# Designing an antibody Fv against the hydrogenase maturation factor HypA

Target, hydrogenase maturation factor HypA from Enterobacteriaceae (possibly one domain of it): MHELSLAFSVVELLEEQSKSQTFKRVTDVWIDIGALACIEPQALESGLRSASQGTLAQGARFHLRTQPASAWCFECQQPFSTPHHRGDCPRCGSHQIQVAKGDEMRLKEIAVE

Starting antibody Fv, VH and VL, each numbered sequentially from its first residue: VH: QVQLVQSGAEVKKPGSSVKVSCKASGGSIRGAELSWVRQAPGQGLEWMGWIMPIIRDKNYAQKFQGRVIITADESSNTAYMELNSLKSEDTAVYYCAKNKNGFTGNVIRIPGFAIDIWGQGTMVTVSS VL: DIVLTQTPLSLPVSLGDQASISCRSSQSVLYNDLGTYLHWYLQKPGQSPKLLIYKVSERYSGVPDRFSGSGSGTDFTLKISRVEAEDLGVYFCSQGTYDDPGTFGAGTKLELK

Backbone model:
Amino acid sequence: MHELSLAFSVVELLEEQSKSQTFKRVTDVWIDIGALACIEPQALESGLRSASQGTLAQGARFHLRTQPASAWCFECQQPFSTPHHRGDCPRCGSHQIQVAKGDEMRLKEIAVE
Amino acid sequence: QVQLVQSGAEVKKPGSSVKVSCKASGGSIRGAELSWVRQAPGQGLEWMGWIMPIIRDKNYAQKFQGRVIITADESSNTAYMELNSLKSEDTAVYYCAKNKNGFTGNVIRIPGFAIDIWGQGTMVTVSS
Amino acid sequence: DIVLTQTPLSLPVSLGDQASISCRSSQSVLYNDLGTYLHWYLQKPGQSPKLLIYKVSERYSGVPDRFSGSGSGTDFTLKISRVEAEDLGVYFCSQGTYDDPGTFGAGTKLELK
């Protein structure tokens, strides 16, 4: 459900772009999925193929790539890579961290005709 | 053409928060990439972050991590930037702006491009 | 964390002069085969910035052809072939990729002698 809803939003964006930019078909879509985004890549890919049926994106190749998350340590004032929503700074052990990247899906680019 | 109209000037005390609105007309914010950029008096421009509401994607500059919140309300066609824990160094004009989609041959890149439409700016003064 | 260094910081001119403004990046701003994301803005006194040139050399709609951009690698130049009164103000270069919010140069003030 979550992945299918996102897939419909992506297809909606593609259709809006086609109206403003006059292309007729989408051939490729590149999407980054943050490791902490709570998005199952196979479910999203299946949703994208389903949502794209009968649209300008029918038959498009969907390039899904997981991205590592990063967090900011307020004690060190430096970023670090993290595979988890929470944890300690690996440099200093501080709990004063915040996830900075990798907790959302990101549409990177599309190829069109 | 899209137009961006921002909320009025604000005077704030240190430690408080400000929330600037940016209402779009002539186009929907849903499929747009919207940036927030600030300019301290007599200084250059500083990119704070961006949002793309349709896919709920956003990105913040490291300097503003933990203090800035960028949101969009599609029903009112309005974006917001909230900056918390204000300091006197946050005195600046704050701009909302729409990014131009990049186009190279048959490829369209969606986030992270040049800014082609700017709001009028909102002066935020932080003083005791 | 790409630093853009503009030179000069102030450029006094007479109307009709040719003007040249430099922007140097601390590292390459080329993104794969999709282009170099280096842009130029003009901010007139009391106004919002306006886009002049995007992706090194592409003039934005309505920008006169007396403005031209060039450069590669880390060195970029904005040229004005004949300065007019409406060209006075502060010029900023900027860079941005789809992974991070961009950065701006410190600005070059084009002003009358």

Every structure here, and every judgment about stronger or weaker binding, came from a structure prediction model's confidence in the interface; nothing was measured in the lab.

## CDR-H2, CDR-H3 and CDR-L3

The first candidate combined Met52Ile in VH, in CDR-H2, with Asp100Ala in VL, in CDR-L3. Predicted binding of the target after Met52Ile + Asp100Ala remained comparable, so the starting design stayed the working design. VH Met52 had only brushed the target's Leu13, and Ile52 made no lasting contact. VL Asp100 had formed a salt bridge with the target's Lys101, which alanine cannot do. The neighboring VH Ile55 picked up packing on Leu13, which may have offset part of the loss.

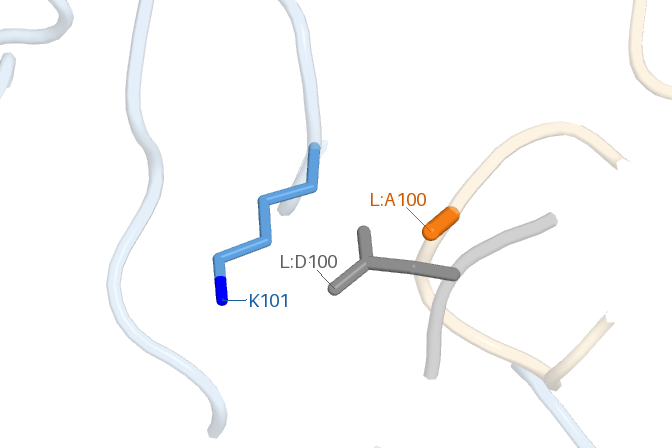
Close-up of VL Asp100Ala near the target's Lys101, with the old side chain gray, the new one orange and the target residue blue. Dashes in these pictures mark polar contacts in a single prediction; the discussion ignores those that don't recur across predictions.

The next candidate carried one substitution, Val107Arg, in CDR-H3 of VH. Edited this way, the binder was predicted to bind the target far more strongly, and it became the working design. Val107 had packed on the target's Glu109, an acid to which it could offer no charge. Arg107 formed a salt bridge with Glu109 and also packed on Trp30 and Ala111. The likely reason is this pairing of opposite charges. VL Asp100 lost its salt bridge with Lys101 here too, another hint that this contact was expendable.

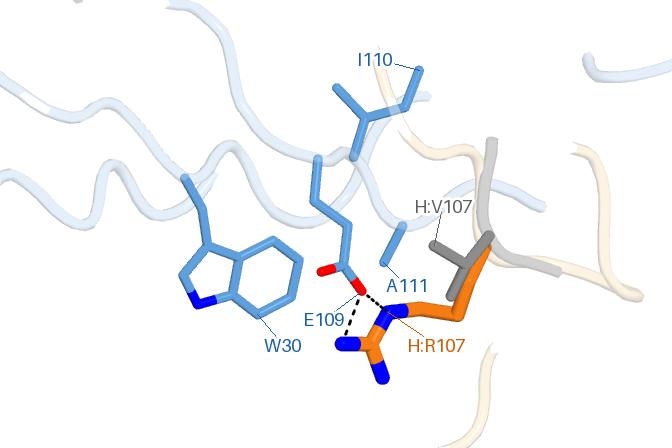
Close-up of VH Val107Arg with the target's Trp30, Glu109, Ile110 and Ala111.

Arg56Tyr in CDR-H2 of VH was then paired with Asp99Trp in CDR-L3 of VL. Scoring Arg56Tyr + Asp99Trp suggested much poorer predicted binding, and the working design was kept. Arg56 had hydrogen-bonded to the target's His2 and packed on Glu104. VL Asp99 had formed a salt bridge with Lys108, and its backbone had hydrogen-bonded to Lys101. The model did not place the variant reliably enough for its new contacts to be read. Losing the acid opposite Lys108 may have contributed, but the two substitutions were not separated.

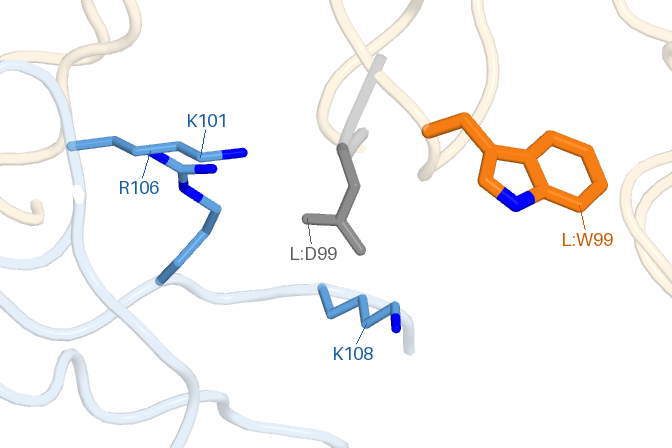
Close-up of VL Asp99Trp, the variant laid onto the earlier design's pose, with the target's Lys101, Arg106 and Lys108.

The following candidate joined Ile110Phe in CDR-H3 of VH to Asp100Tyr in CDR-L3 of VL. In the Ile110Phe + Asp100Tyr variant, the predicted interaction with the target was strengthened, and this became the working design. VH Ile110 had packed on the target's Gln17, Leu107 and Ile110, with a backbone-to-backbone hydrogen bond to Lys108. Phe110 kept all of that and added packing on Lys108, perhaps because its ring is larger. VL residue 100 had no lasting contact before or after. The gain came despite lost contacts from VH Trp50 and Lys58, and the pair alone does not show which substitution earned it.

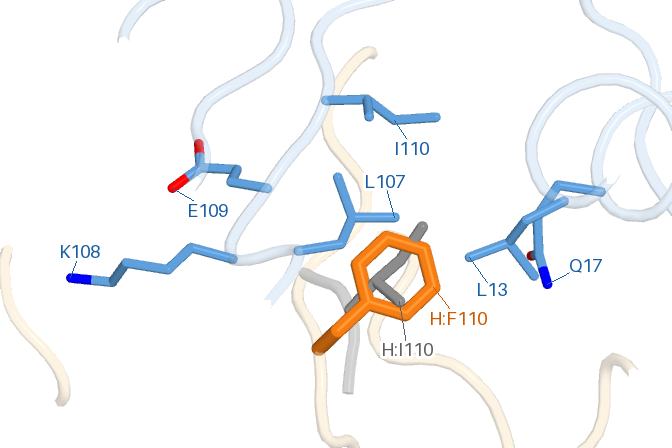
Close-up of VH Ile110Phe with the target's Leu13, Gln17, Leu107, Lys108, Glu109 and Ile110.

## CDR-H1 and CDR-H2

Two VH substitutions came next: Gly31Asp in CDR-H1 and Asp57Ile in CDR-H2. The outcome for Gly31Asp + Asp57Ile was a binder likely looser than the working design, which therefore stood. Gly31 had lightly touched the target's Leu13 and Gln17; Asp31 packed on Glu16, bringing two negative charges close together. Asp57 had packed on Arg106 and formed a salt bridge with it, whereas Ile57 packed on Met105 instead. Both changes look unfavorable on charge, though their shares cannot be told apart.

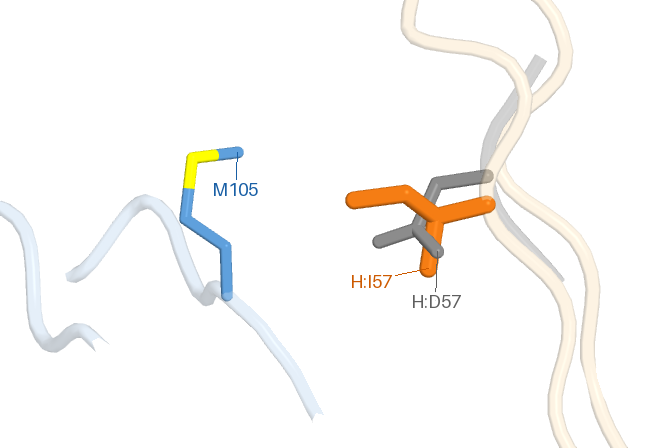
Close-up of VH Asp57Ile, the old binder laid onto the new pose, with the target's Met105.

## The center of CDR-H3

Arg107Leu + Phe110Leu changed two CDR-H3 positions of VH at once. What this variant did to predicted binding, relative to the working design, was reduce it by a wide margin, and it was not carried forward. Leu107 kept packing on the target's Ala111 but lost Trp30 and the salt bridge with Glu109. Leu110 only grazed Leu107 and Lys108, where Phe110 had packed firmly and paired backbones with Lys108. An uncharged side chain at 107 and a smaller one at 110 probably both gave something up, but the candidate cannot divide the blame.

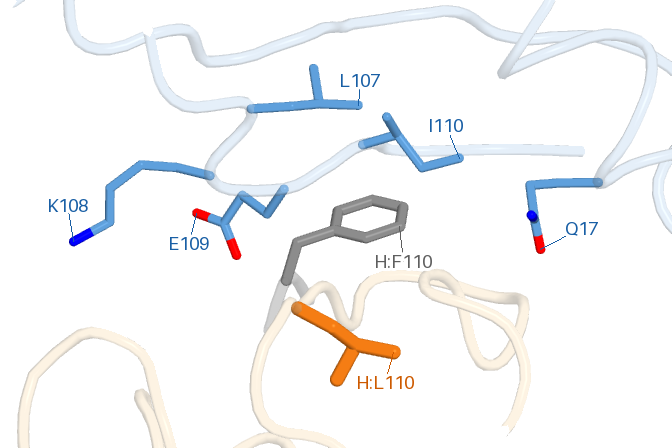
Close-up of VH Phe110Leu with the target's Gln17, Leu107, Lys108, Glu109 and Ile110.

The same two VH positions were changed again, this time as Arg107Lys + Phe110Arg. Predicted binding of the target after these substitutions deteriorated sharply, and the working design stayed. Lys107 kept its positive charge yet made only light contact with Glu109, Ile110 and Ala111. Arg110 hydrogen-bonded to the backbone of the target's Leu107 but lay near Arg106, where like charges would be expected to repel. New contacts from VH Gly102 and Phe103 did not make up the difference.

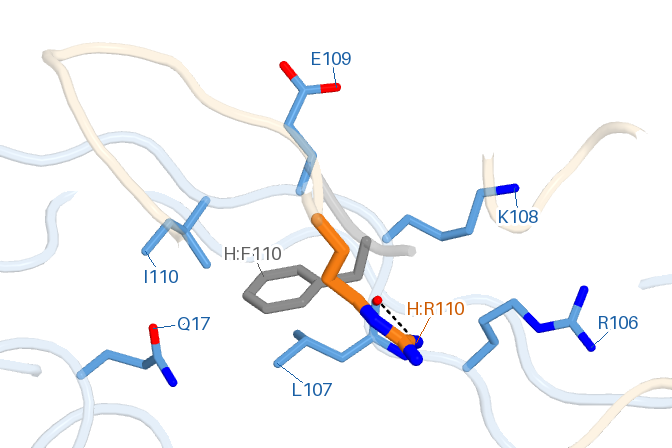
Close-up of VH Phe110Arg with the target's Gln17, Arg106, Leu107, Lys108, Glu109 and Ile110.

## CDR-H2, CDR-H3 and the light chain

Trp50Asp in CDR-H2 of VH was combined with Tyr98Trp in CDR-L3 of VL. Edited by Trp50Asp + Tyr98Trp, the binder was predicted to bind the target less strongly, so it was set aside. VH Trp50 had only lightly touched the target's Arg106, and Asp50 made no lasting contact. VL residue 98 had none before or after. The backbone of VH Lys58 even gained hydrogen bonds to Glu104 and Arg106, so the contacts leave the drop unexplained.

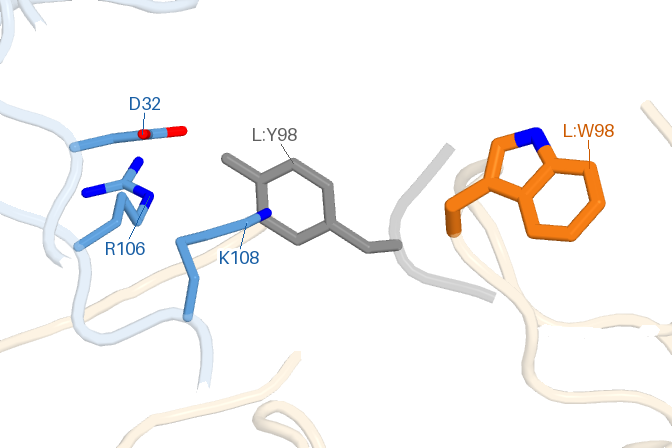
Close-up of VL Tyr98Trp with the target's Asp32, Arg106 and Lys108.

The next candidate changed a single CDR-H3 residue of VH, Phe110Ile. Scoring Phe110Ile suggested far poorer predicted binding to the target, and Phe110 was retained. Ile110 still packed on the target's Leu107 but lost Gln17, Lys108, Ile110 and the backbone pairing with Lys108. The smaller side chain probably covers this strand less well. With no other substitution present, the result shows that Phe110 mattered in this design, where VL residue 100 was already tyrosine.

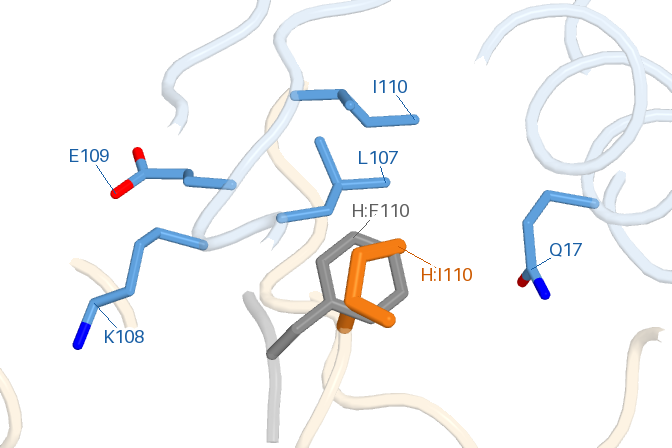
Close-up of VH Phe110Ile with the target's Gln17, Leu107, Lys108, Glu109 and Ile110.

Arg56Gln, in CDR-H2 of VH, was also tried alone. In the Arg56Gln variant, the predicted interaction with the target was preserved, and the working design did not change. Arginine and glutamine alike made only slight contact with the target's Glu104, so the charge at this position appears to have counted for little.

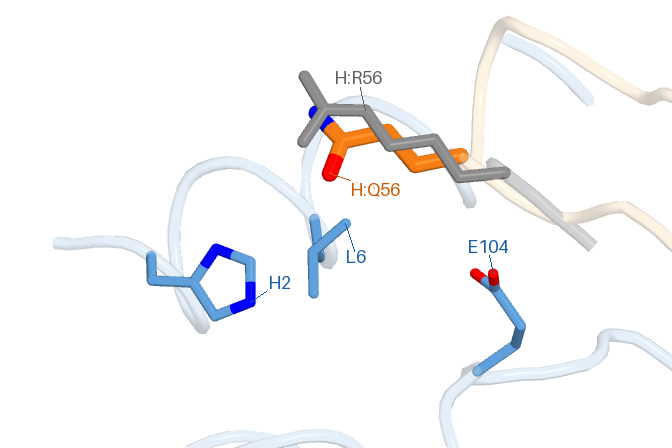
Close-up of VH Arg56Gln with the target's His2, Leu6 and Glu104.

Phe110Asn in CDR-H3 of VH was then paired with Tyr31Arg in CDR-L1 of VL. The outcome for Phe110Asn + Tyr31Arg was a binder likely much looser than the working design, which was kept. The predicted pose was too uncertain to show what either new residue touched. Asparagine is small and polar, a doubtful replacement for a ring packed on Leu107 and Ile110. VL Tyr31 had merely skimmed Lys108, and its share of the loss is unknown.

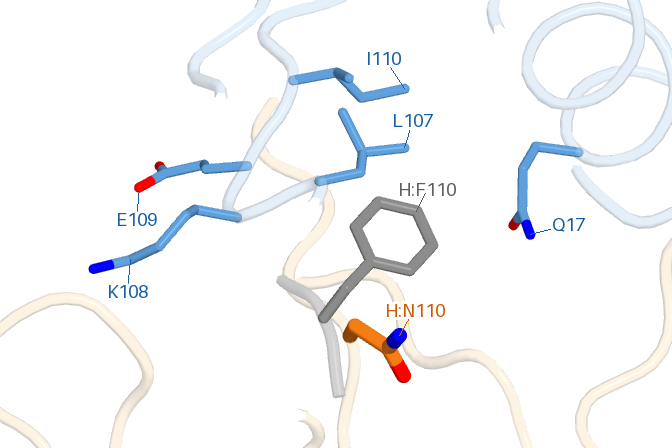
Close-up of VH Phe110Asn with the target's Gln17, Leu107, Lys108, Glu109 and Ile110.

Another pairing across the chains was Phe110Val in VH and Tyr98Arg in CDR-L3 of VL. The effect of Phe110Val + Tyr98Arg on predicted binding, relative to the working design, was a large reduction, and neither was adopted. Again the pose was too unsure to read. Valine keeps the greasy character of phenylalanine but not its size, which fits the loss seen with isoleucine. VL Tyr98 had held no lasting contact, so the part played by Arg98 remains open.

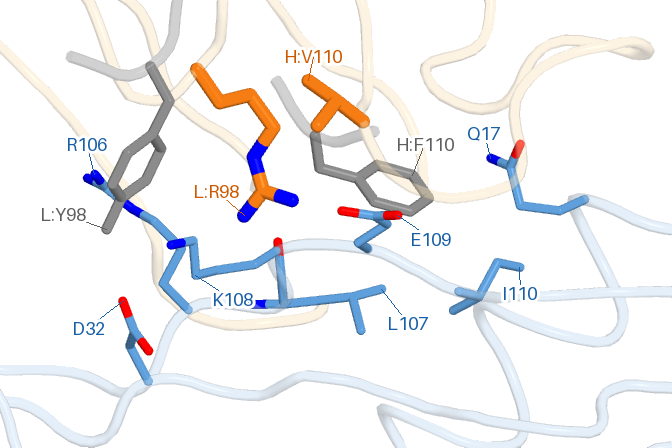
Close-up of VH Phe110Val and VL Tyr98Arg, the variant laid onto the earlier design's pose, with the target's Gln17, Asp32, Arg106, Leu107, Lys108, Glu109 and Ile110.

## The flanks of CDR-H3 and the light-chain loops

Ile108Lys + Arg109His altered neighboring CDR-H3 residues of VH. Predicted binding of the target after this pair remained comparable, and the working design stood. Ile108 had packed on the target's Phe23 and Ile110; Lys108 hydrogen-bonded to Gln17 instead and kept the backbone pairing with Ile110. His109 still packed on Glu109 and added a hydrogen bond to it. The new polar contacts may have balanced the lost greasy ones.

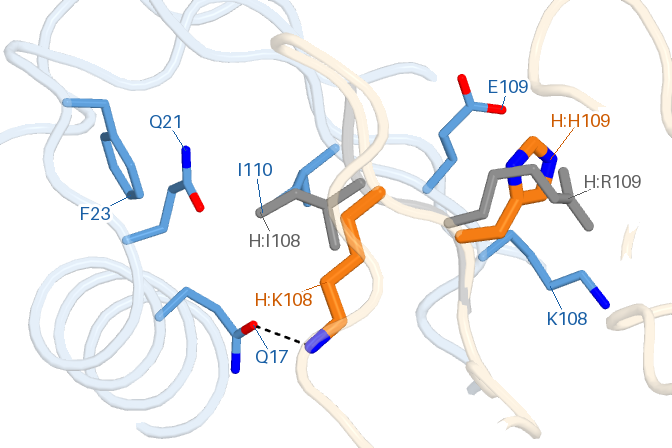
Close-up of VH Ile108Lys and Arg109His with the target's Gln17, Gln21, Phe23, Lys108, Glu109 and Ile110.

Tyr31His in CDR-L1 and Tyr98Val in CDR-L3 both fell in VL. With Tyr31His + Tyr98Val, the binder was predicted to bind the target just as strongly, and the working design was left alone. Tyr31 had grazed the target's Lys108 and Tyr98 had no lasting contact; neither replacement established one. With so little contact to lose, a flat result is unsurprising.

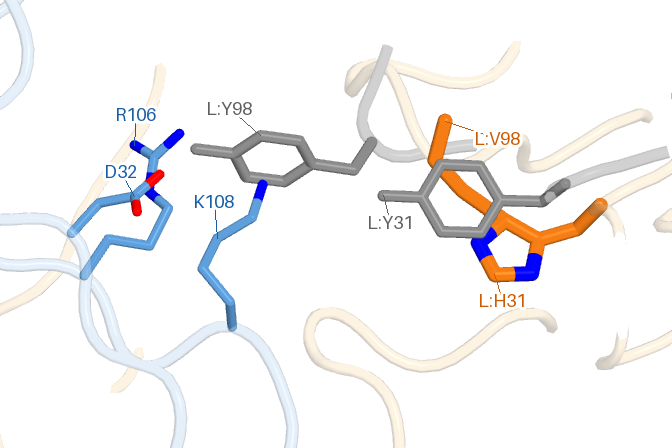
Close-up of VL Tyr98Val and Tyr31His with the target's Asp32, Arg106 and Lys108.

## CDR-H1, CDR-H2 and the ends of CDR-H3

Gly31Tyr in CDR-H1 of VH was joined by Phe103Lys in CDR-H3 of the same chain. Scoring Gly31Tyr + Phe103Lys suggested better predicted binding to the target, and this became the working design. Tyr31 hydrogen-bonded to the target's Glu12 and packed on Glu12 and Glu16, where glycine had made only slight contact with Leu13 and Gln17. A neutral, polar ring probably suits these acids better than the aspartate tried earlier. At 103, packing moved from Gln21 to Val112. Tyr31 has the clearer new contacts, but the substitutions were not tested apart.

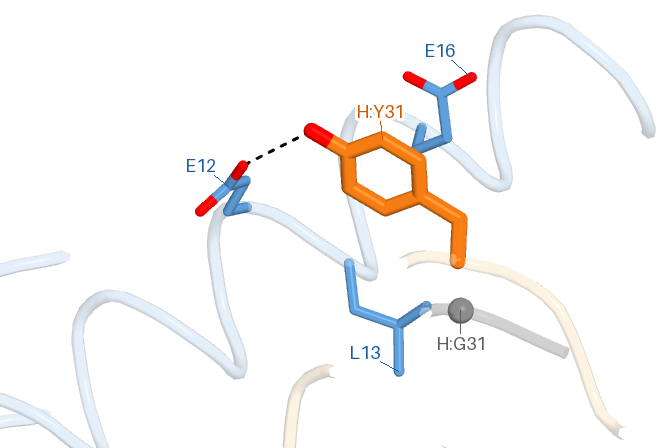
Close-up of VH Gly31Tyr with the target's Glu12, Leu13 and Glu16.

Ile55Leu in CDR-H2 and Gly102Ile in CDR-H3, both in VH, formed the next candidate. In the Ile55Leu + Gly102Ile variant, the predicted interaction with the target was preserved, and the working design was unchanged. Leu55 kept packing on Ser9 and Met105 and added Val10, as might be expected of a similar greasy side chain. Residue 102 only brushed Gln21 in either form. Elsewhere, small gains accompanied losses from VH Gln62, VH Lys103 and VL Tyr31.

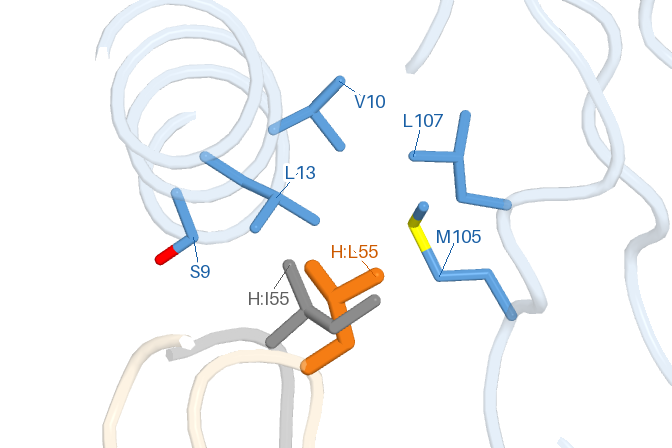
Close-up of VH Ile55Leu with the target's Ser9, Val10, Leu13, Met105 and Leu107.

Arg109Phe, in CDR-H3 of VH, was a single substitution. The outcome for Arg109Phe was a binder likely on par with the working design, which again stood. Arg109 had only lightly touched the target's Lys108 and Glu109, while Phe109 packed on Glu109. At the same time VL Tyr31 lost its hydrogen bond to Glu109 and its packing there, so one contact may have replaced another.

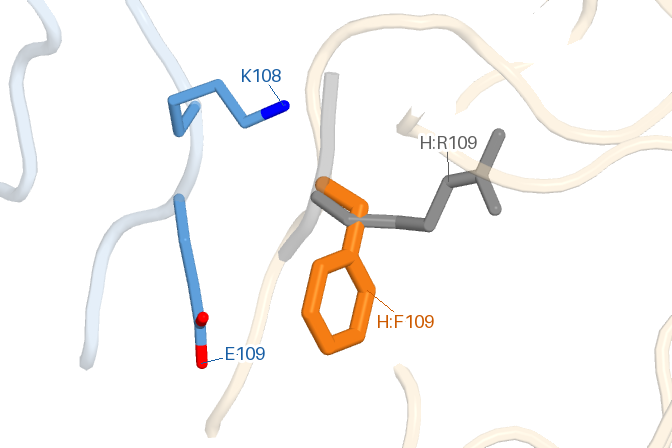
Close-up of VH Arg109Phe with the target's Lys108 and Glu109.

## The final design

The best design overall was the one that gained Gly31Tyr + Phe103Lys. It differs from the start by Gly31Tyr, Phe103Lys, Val107Arg and Ile110Phe in VH and Asp100Tyr in VL, and its predicted binding is far better than the starting design's.

Final design, VH and VL: VH: QVQLVQSGAEVKKPGSSVKVSCKASGGSIRYAELSWVRQAPGQGLEWMGWIMPIIRDKNYAQKFQGRVIITADESSNTAYMELNSLKSEDTAVYYCAKNKNGKTGNRIRFPGFAIDIWGQGTMVTVSS VL: DIVLTQTPLSLPVSLGDQASISCRSSQSVLYNDLGTYLHWYLQKPGQSPKLLIYKVSERYSGVPDRFSGSGSGTDFTLKISRVEAEDLGVYFCSQGTYDYPGTFGAGTKLELK

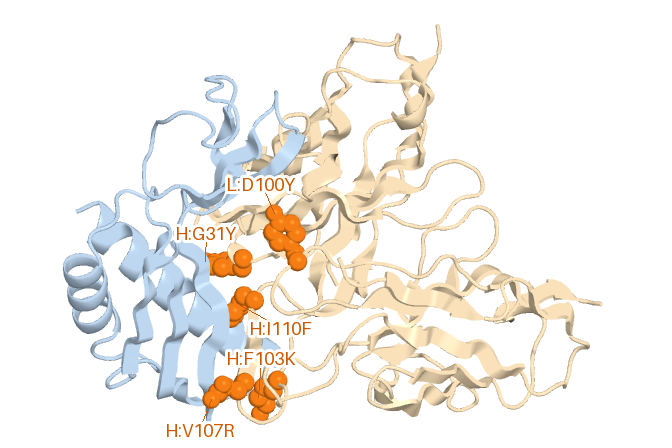
The whole final complex, with the target pale blue, the binder pale orange and the side chains that differ from the start shown as orange spheres.

## What this target wants from a binder

The predictions favor a CDR-H3 that runs along the target's strand from Leu107 to Val112. VH position 107 wants arginine, to pair with Glu109 and pack on Trp30 and Ala111; that gain was seen in isolation. Leucine and lysine there came only alongside changes at 110, so their own costs are unknown. Position 110 wants phenylalanine. Isoleucine alone was much worse, and leucine, valine, asparagine and arginine all sat in much weaker candidates, though each had a partner substitution.

Facing the target's helix, VH position 31 appears to suit tyrosine beside Glu12 and Glu16, and aspartate looks unwise; both readings come from paired substitutions. Keeping acids opposite the target's basic residues also seems prudent: VH Asp57 for Arg106 and VL Asp99 for Lys108, again with doubt, since neither was changed alone.

Other positions look more forgiving. VH 56 accepted glutamine, VH 109 accepted phenylalanine, and VH 55 accepted leucine in company with another change. Most of VL's contacts were slight or shifting, and the salt bridge from VL Asp100 to Lys101 seems dispensable. What to avoid, on these predictions, is shrinking or charging VH residue 110, losing the arginine at 107, or setting like charges against each other.